A binder at this site has to cover exposed hydrophobic side chains while accommodating the lysines, arginines and aspartate scattered among them. The target is a J domain-containing protein from Alphaproteobacteria, possibly just one domain of it, and the binder is a 93-residue minibinder. Every structure and binding outcome here is computed, not measured.

Target: MTIWGKIIGGTTGFALGGPIGALLGGVAGHALDKFKIKQKLPEKLALKQIGFTIGVIVLSAKMAKADGKVTKSEIKAFKEKINVPDNEIKNVARLWDQAKETTDGFEVYAKQISNLLEKNSSVLEELLNLLVIIAEADGKITNQEKIYLKEVSNIFGFSDQDFERICYSKLNNFIDPYQTLGVSKNAQLEEIKNRWKTLAMKHHPDRLIAQGVPQDIIKTNTYRLKEINNAWDLIKNKKYDLNA

Starting binder: DDDDDDKFKAFLKAIRELIKILDIFEDKFGSGDLDEDTADKLYKAVKRAKKLKKGLPDSIVSELFQALLRLAKFFLDLFKDDDDDDDDDDDDD

This is the structural model for those sequences.
């Protein structure tokens, strides 16, 4: 069963009193916390997948509203980057339009999602990466979008250094492969290779799936792992000389 | 029925154990302490979960298990590559 069937037409539908209704309605984290009963692994994973997907939709729509963009190009970019099936486009657009009716409340949604998916997690890093990619899809990322993304990042529990590592390397033509891998520029090549393998294990798409990223989204989007592999390629091929 | 519930509970326990061993494997790989005993434990955890999966209907847990199987294969391949790295020093250079 696809994530789209679970959200819009599936077993989790739009029951206004359920966890999805609480997330969409903005009755806040209090309602979600009250429905945080002791859950079996299958229900917990399903809730994380739904929360991740709704989080991408809601935070993207509010990002577009905060920037003053109210165009079909933004939902089209979202559709293309998230690979929304044609038969679900109208339903995703409805959720999008509901979310962007007000800029207010993105902080509440971000906090709810952060609590559901664990702060500082690789899942929240992937969500943030998707927001950056959606913002980039319209062209250059505006200062308003950058401010918005930084606030979301802070709510997710990322440090300013994490935000720079996740978001700015693409935006500012500033690539430091040693920073990307979290190693000293003076480190031995074997140490750097082992760090690369450790990061590949942590950011592997199947680990993200196990932690709540829907398979339908992850199949086409392994952006953090791509950055990690590119950083290793730059270092191992001696294309990056930092003798300063 | 009750037998199916007990089988499903055992499968969930095996999945949680598989997740734990994947975490241990990753930690030991990063610290340089990864050994064949840890790799054997991962392999055995995979076999146990596969055996318990038999006869259970597909669910969201089945998708999780397939992801964990692919992840375990990736981890075990990295362990083999570390052994091959030692052997690669014998290349004809």
């Amino acid at each position: 069963m696809t994530i789209w069937g679970k959200i819009i037409g599936g077993t989790t539908g739009f029951a206004l009193g359920g966890p999805i209704g609480a997330l969409l309605g903005g009755v806040a984290g209090h309602a979600l916390d009250k429905f945080k009963i002791k859950q079996k692994l299958p229900e917990k994973l399903a809730l994380k997948q739904i929360g991740f997907t709704i989080g991408v939709i809601v935070l993207s729509a509010k990002m577009a509203k905060a920037d003053g963009k109210v165009t079909k190009s933004e939902i089209k970019a979202f559709k293309e980057k998230i690979n929304v099936p044609d038969n679900e486009i109208k339903n995703v657009a409805r959720l999008w339009d509901q979310a962007k009716e007000t800029t207010d409340g993105f902080e509440v949604y971000a906090k709810q999602i952060s609590n559901l998916l664990e702060k500082n997690s690789s899942v929240l890093e992937e969500l943030l990466n998707l927001l950056v990619i959606i913002a980039e899809a319209d062209g250059k990322i505006t200062n308003q979008e950058k401010i918005y993304l930084k606030e979301v990042s802070n709510i997710f529990g990322f440090s300013d250094q994490d935000f720079e590592r996740i978001c700015y390397s693409k935006l500012n033509n500033f690539i430091d492969p040693y920073q990307t891998l979290g190693v000293s520029k003076n480190a031995q090549l074997e140490e750097i290779k082992n760090r690369w393998k450790t990061l590949a294990m942590k950011h592997h798409p199947d680990r993200l799936i196990a932690q709540g990223v829907p398979q339908d989204i992850i199949k086409t989007n392994t952006y953090r792992l791509k950055e990690i592999n590119n950083a290793w390629d730059l270092i191992k091929n001696k294309k990056y000389d930092l003798n300063a | 029925d009750d037998d199916d519930d007990d089988k499903f509970k055992a499968f969930l326990k095996a999945i949680r154990e598989l997740i734990k061993i994947l975490d241990i494997f990753e930690d030991k790989f990063g610290s340089g302490d990864l050994d064949e005993d840890t790799a054997d434990k991962l392999y055995k955890a995979v076999k146990r979960a596969k055996k318990l999966k038999k006869g259970l209907p597909d669910s969201i847990v089945s998708e999780l298990f397939q992801a964990l199987l692919r992840l375990a294969k990736f981890f075990l391949d990295l362990f083999k590559d570390d052994d091959d790295d030692d052997d690669d020093d014998d290349d004809d250079d």

All mutations are in the binder. Each mutant is built on, and compared with, the best design so far, which I call the reference.

## Mutant 1: L78->N

L78, in binder helix 3, lies against target K197 and M201. If you make L78->N, predicted binding drops sharply. No reliable pose emerges, probably because a polar amide is a poor cover for methionine and the hydrocarbon stem of lysine.

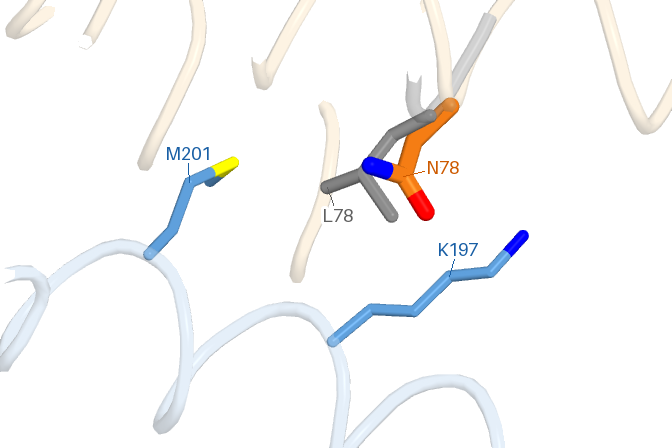
L78->N beside target K197 and M201, with the old side chain gray, the new one orange and target residues blue. These views use one predicted model apiece and draw its polar contacts as dashes; the text follows the consensus of the predictions, so the two can differ.

## Mutant 2: F75->Y

F75, also in helix 3, touches target M201. The calculations indicate that F75->Y favors complex formation, so this becomes the reference. Tyrosine keeps the M201 contact, while binder E26 settles against target R207 and binder D23 loses its salt bridge to that arginine. These shifts don't clearly explain the gain.

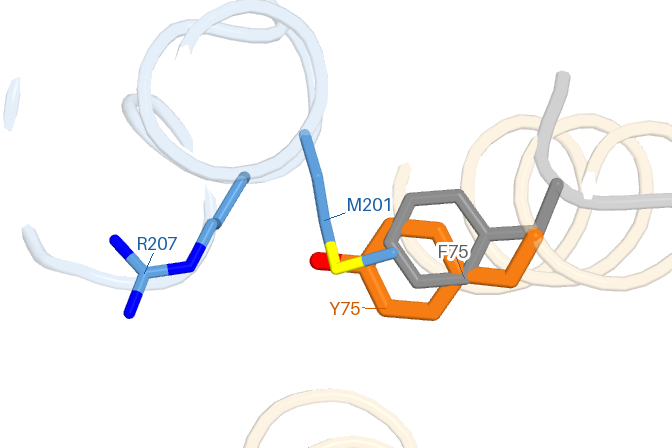
F75->Y with target M201 and R207.

## Mutant 3: F8->W + R16->M + E26->R + R70->G

In helix 1, F8 has no steady contact, R16 grazes target L41, and E26 touches target M201 and pairs with R207. Helix 3's R70 pairs with target D206. For this mutant, predicted affinity declines steeply, with no dependable pose. Arginine facing R207 and the loss of D206's partner are both plausible causes.

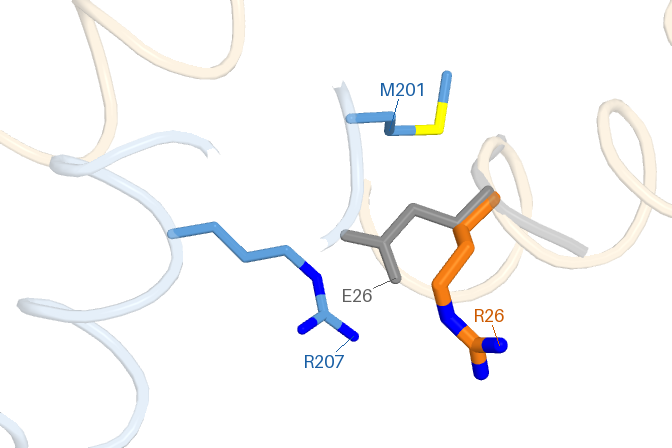
E26->R overlaid on the reference pose, near target M201 and R207.

## Mutant 4: I15->L + F29->I

In helix 1, I15 meets target L41, and F29 spans target K197 and M201. Should the binder carry both mutations, its affinity is expected to fall. L15 retains L41, but I29 reaches only M201, and binder F25 loses that methionine. Reduced coverage around position 29 is the likelier cause, though it isn't isolated.

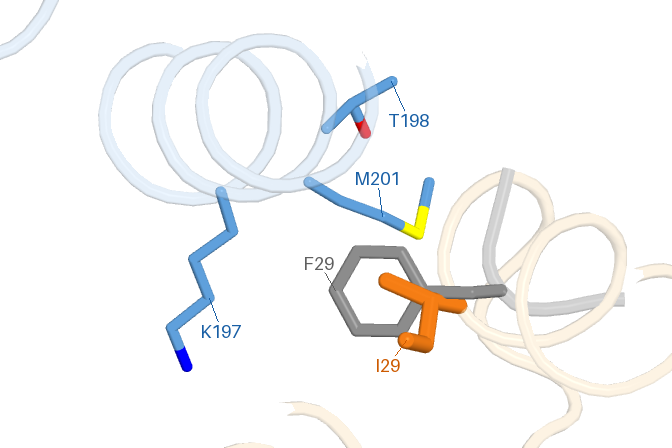
F29->I with target K197, T198 and M201.

## Mutant 5: L64->I + A67->M + R70->A + Y75->F

Along helix 3, L64 nestles among target L41, L45 and A210, and A67 touches target D206 and I209. R70 pairs with D206, and Y75 meets M201. What this set does to predicted binding is greatly reduce it. The complex has no trustworthy pose, so crowding, a lost salt bridge and the missing hydroxyl all remain possible explanations.

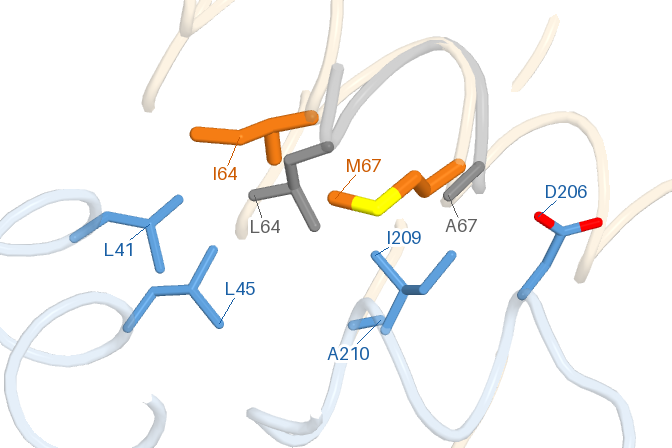
L64->I + A67->M overlaid on the reference pose, with target L41, L45, D206, I209 and A210.

## Mutant 6: D82->Q

D82, in the loop after helix 3, only brushes target K197 in the reference. D82->Q leaves an about equally good binder by prediction, and the reference stays. Glutamine makes no steady contact, suggesting this position contributes little.

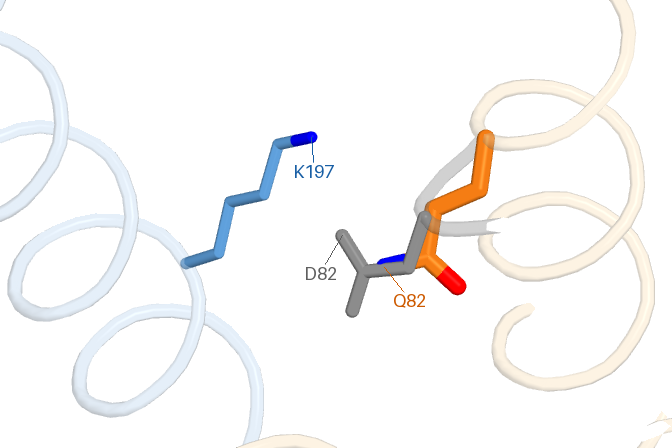
D82->Q near target K197.

## Mutant 7: L71->E

L71, in helix 3, rests against target H204 and R207. If you make L71->E, modelled binding goes down a long way, and no convincing pose remains. Despite the nearby arginine, this spot probably needs a nonpolar surface, since stripping water from a carboxylate is costly.

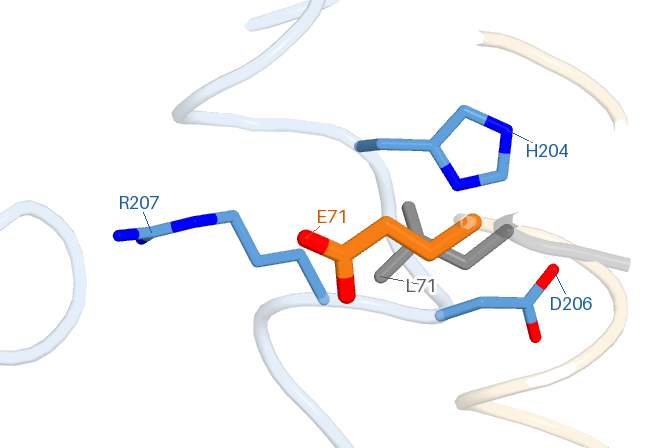
L71->E overlaid on the reference pose, with target H204, D206 and R207.

## Mutant 8: D5->P + E26->D

D5, early in helix 1, has no steady contact, while E26 lies against target M201 and its salt-bridge partner R207. The calculations indicate that this pair strongly disfavors complex formation. P5 stays off the target, and D26 hardly reaches either residue. Binder D23 regains R207, while binder D85 loses a salt bridge to target K193. Aspartate may simply be too short, although proline could also disturb the helix.

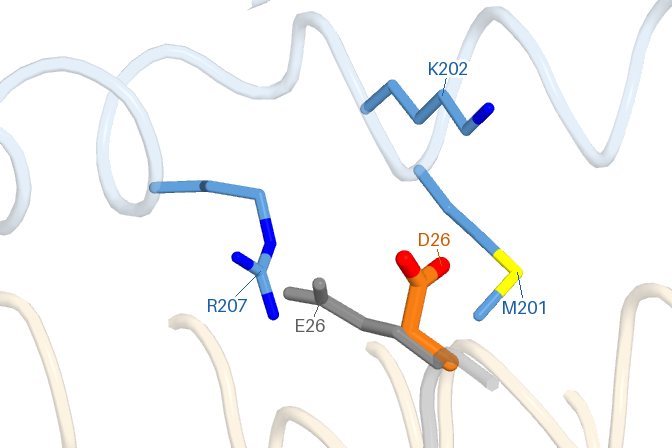
E26->D with target M201, K202 and R207.

## Mutant 9: Y75->E

Y75 sits against target M201. For Y75->E, predicted affinity holds roughly steady, so tyrosine stays. Glutamate still touches M201. Binder L12 picks up target L41, and D23 pairs with target R207 as E26 loses its packing there. A ring is apparently not essential at position 75.

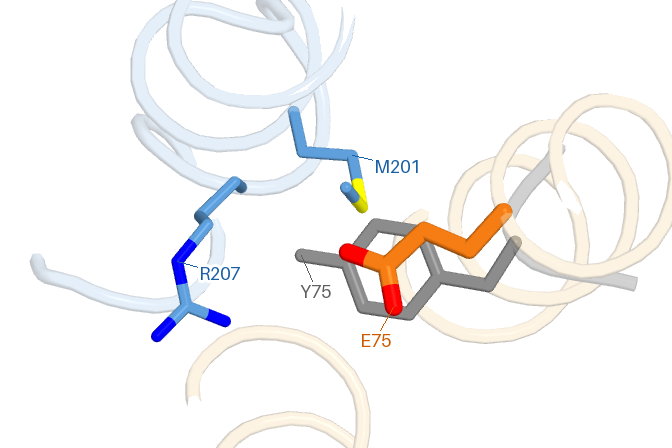
Y75->E with target M201 and R207.

## Mutant 10: G30->E + I60->E

G30, in helix 1, has no steady contact, and the loop residue I60 touches target P42. Should the binder carry both glutamates, its affinity is predicted to rise, making this the new reference. E30 lies against target T198 and forms a salt bridge with K202, while E60 keeps P42. The added charge pair is an appealing explanation, but neither mutation is tested alone.

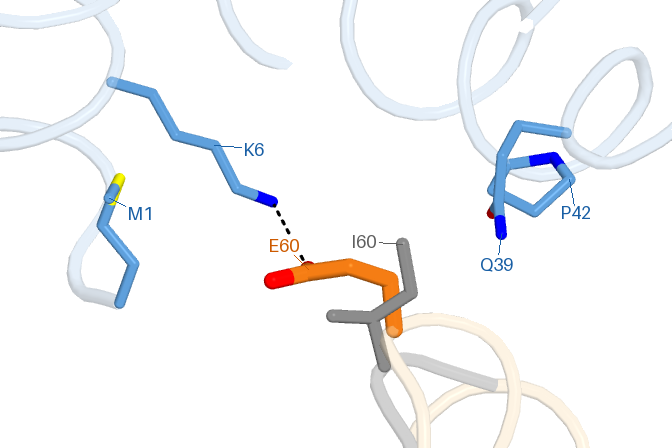
I60->E with target M1, K6, Q39 and P42.

## Mutant 11: F74->S

F74, in helix 3, covers target M201 and H204. What F74->S does to computed binding is cut it severely. Serine loses M201 and only skims H204, probably leaving a gap where the ring sat.

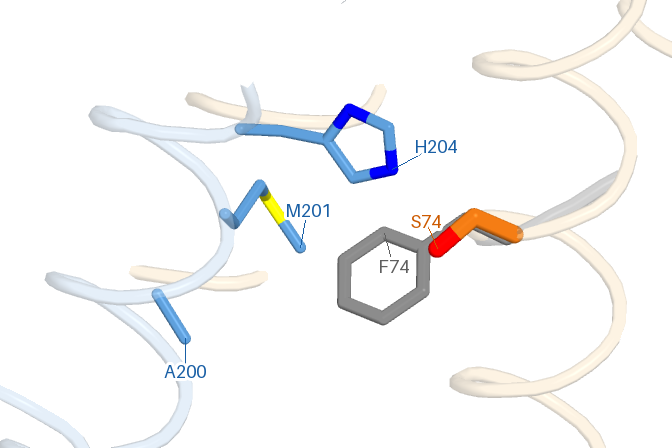
F74->S with target A200, M201 and H204.

## Mutant 12: E60->D + A67->I

E60 touches target P42, and A67 sits by target D206 and I209. These mutations leave a weaker binder in the prediction. D60 keeps P42, and I67 touches only D206. Binder L64 loses target L45, while F29 gains target T198. The bulky, branched isoleucine may nudge helix 3 out of place, though D60 could contribute.

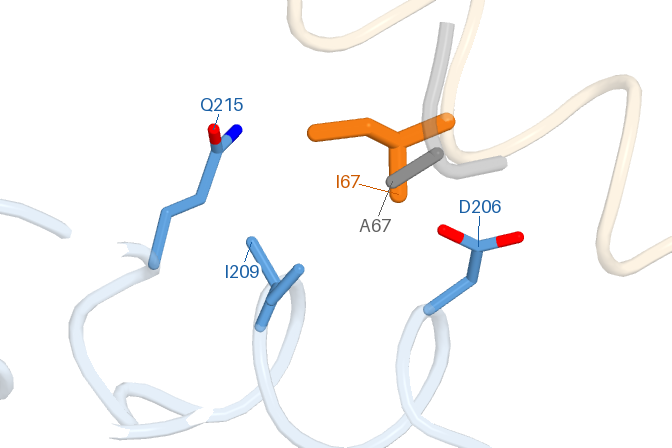
A67->I with target D206, I209 and Q215.

## Mutant 13: F25->M + E26->R

Both helix 1 residues touch target M201, and E26 also pairs with R207. If you make these mutations, predicted binding plunges, leaving no credible pose. As in mutant 3, arginine would face a positively charged patch, but losing the F25 ring may matter too.

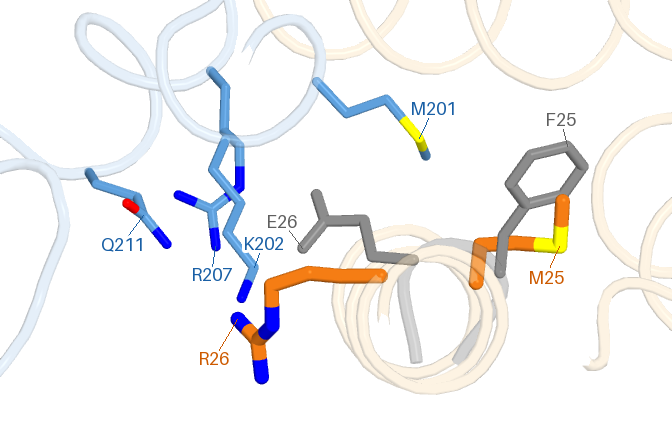
F25->M + E26->R overlaid on the reference pose, with target M201, K202, R207 and Q211.

## Mutant 14: Y75->I

Y75 again starts out against target M201. The calculations indicate that Y75->I heavily disfavors the complex. Isoleucine keeps that contact, but binder L78 loses it. E26 shifts its packing from target R207 to K202, and F29 gains target N194 and T198. Since glutamate is tolerated here, branching near the backbone may be what disturbs the fit.

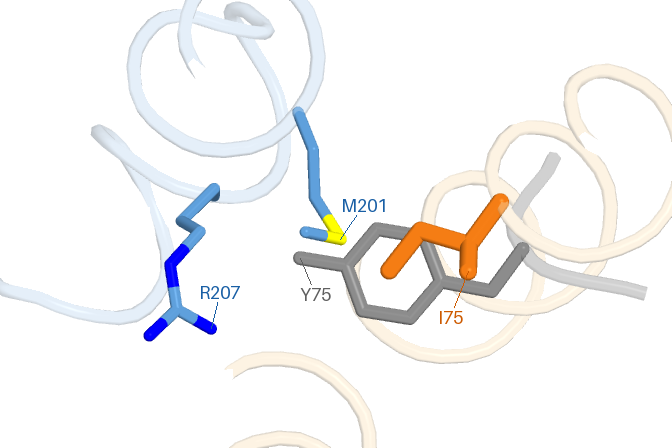
Y75->I with target M201 and R207.

## Mutant 15: I15->L + E26->L + A67->S + D81->E

I15 touches target L41, and E26 meets target M201 and pairs with R207. A67 sits by target D206 and I209, and the loop residue D81 grazes target K197. For this mutant, predicted affinity improves, and all four mutations join the reference.

L15 keeps L41, and L26 lies across M201, K202 and R207. S67 gives up I209 but hydrogen-bonds to D206, E81 forms a salt bridge with K197, and binder F29 adds target T198. No single mutation can take the credit, but position 26 apparently can do without a negative charge.

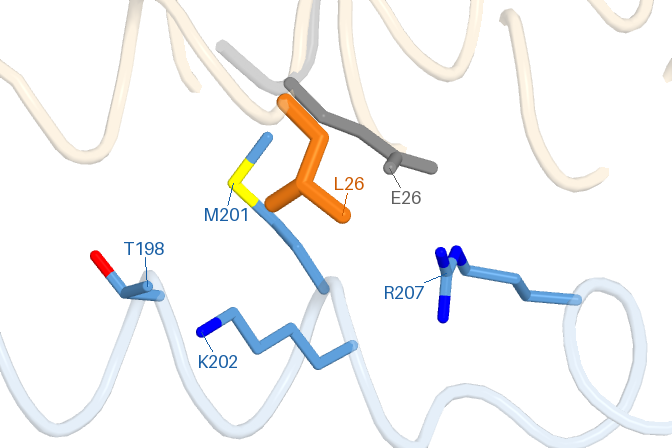
E26->L with target T198, M201, K202 and R207.

## Mutant 16: D23->Q + E63->Q + S67->E + Y75->F

In this reference, D23 pairs with target R207, and E63 in helix 3 brushes target Q215. S67 hydrogen-bonds to target D206, and Y75 to the backbone of M201. Should the binder carry this set, its expected affinity falls a great deal.

Q23 and Q63 hydrogen-bond to R207 and Q215 respectively, and F75 touches M201 without the hydrogen bond. E67 reaches I209 but puts a negative charge beside D206. That repulsion is a likely contributor, alongside the lost salt bridge and hydroxyl.

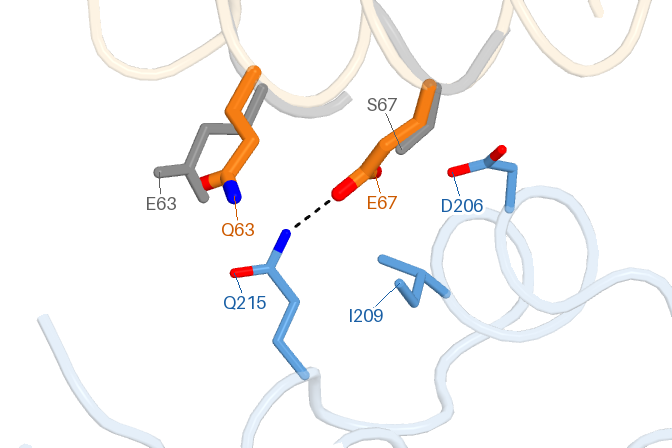
S67->E + E63->Q with target D206, I209 and Q215.

## Mutant 17: D23->S + E30->S + E60->L + V61->I

D23 and E30 form salt bridges with target R207 and K202, while E60 and helix 3's V61 touch target P42. What these mutations do to modelled binding is reduce it drastically, with no reliable pose. Removing the acidic partners could explain it, though the changes beside P42 can't be excluded.

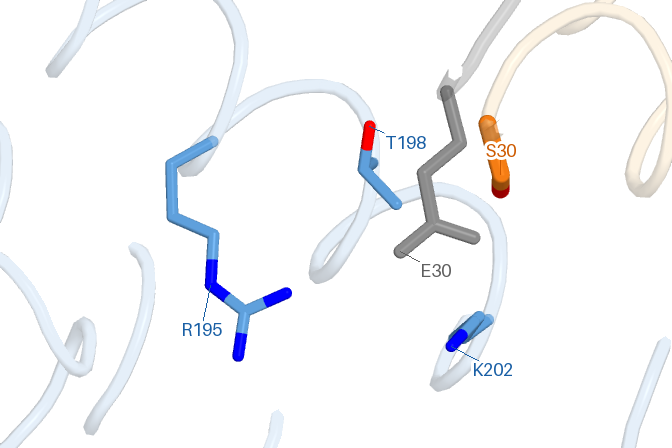
E30->S with target R195, T198 and K202.

## What this target wants

The best design overall is mutant 15, predicted to bind far better than the start, with a confidently modelled interface. It carries I15->L + E26->L + G30->E + I60->E + A67->S + F75->Y + D81->E.

Final binder: DDDDDDKFKAFLKALRELIKILDIFLDKFESGDLDEDTADKLYKAVKRAKKLKKGLPDSEVSELFQSLLRLAKFYLDLFKEDDDDDDDDDDDD

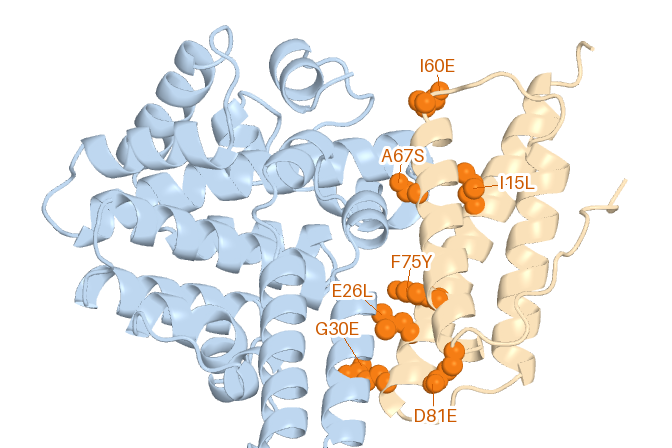
The final complex, with the target pale blue, the binder pale orange and side chains that differ from the start as orange spheres.

The predictions favor a largely hydrophobic cover over target M201 and its neighbors, supplied by binder F25, L26, F29, L71, F74, Y75 and L78. Single mutations make the strongest case for keeping large nonpolar side chains at 71, 74 and 78. At 75, tyrosine is preferred to phenylalanine, and glutamate is tolerated. Binder L12, L15, V61 and L64 cover a second patch around target L41, P42 and L45.

Around these patches, the favored design matches charges: binder D23 with target R207, E30 with K202, E81 with K197, and R70 with D206. A small serine at 67 also suits D206. Support for these comes from combined mutations, so it is less direct.

The predictions argue against N78, E71, S74 and I75 in the binder. With less certainty, they also discourage arginine or aspartate at 26, a smaller side chain at 29, and bulk or negative charge at 67.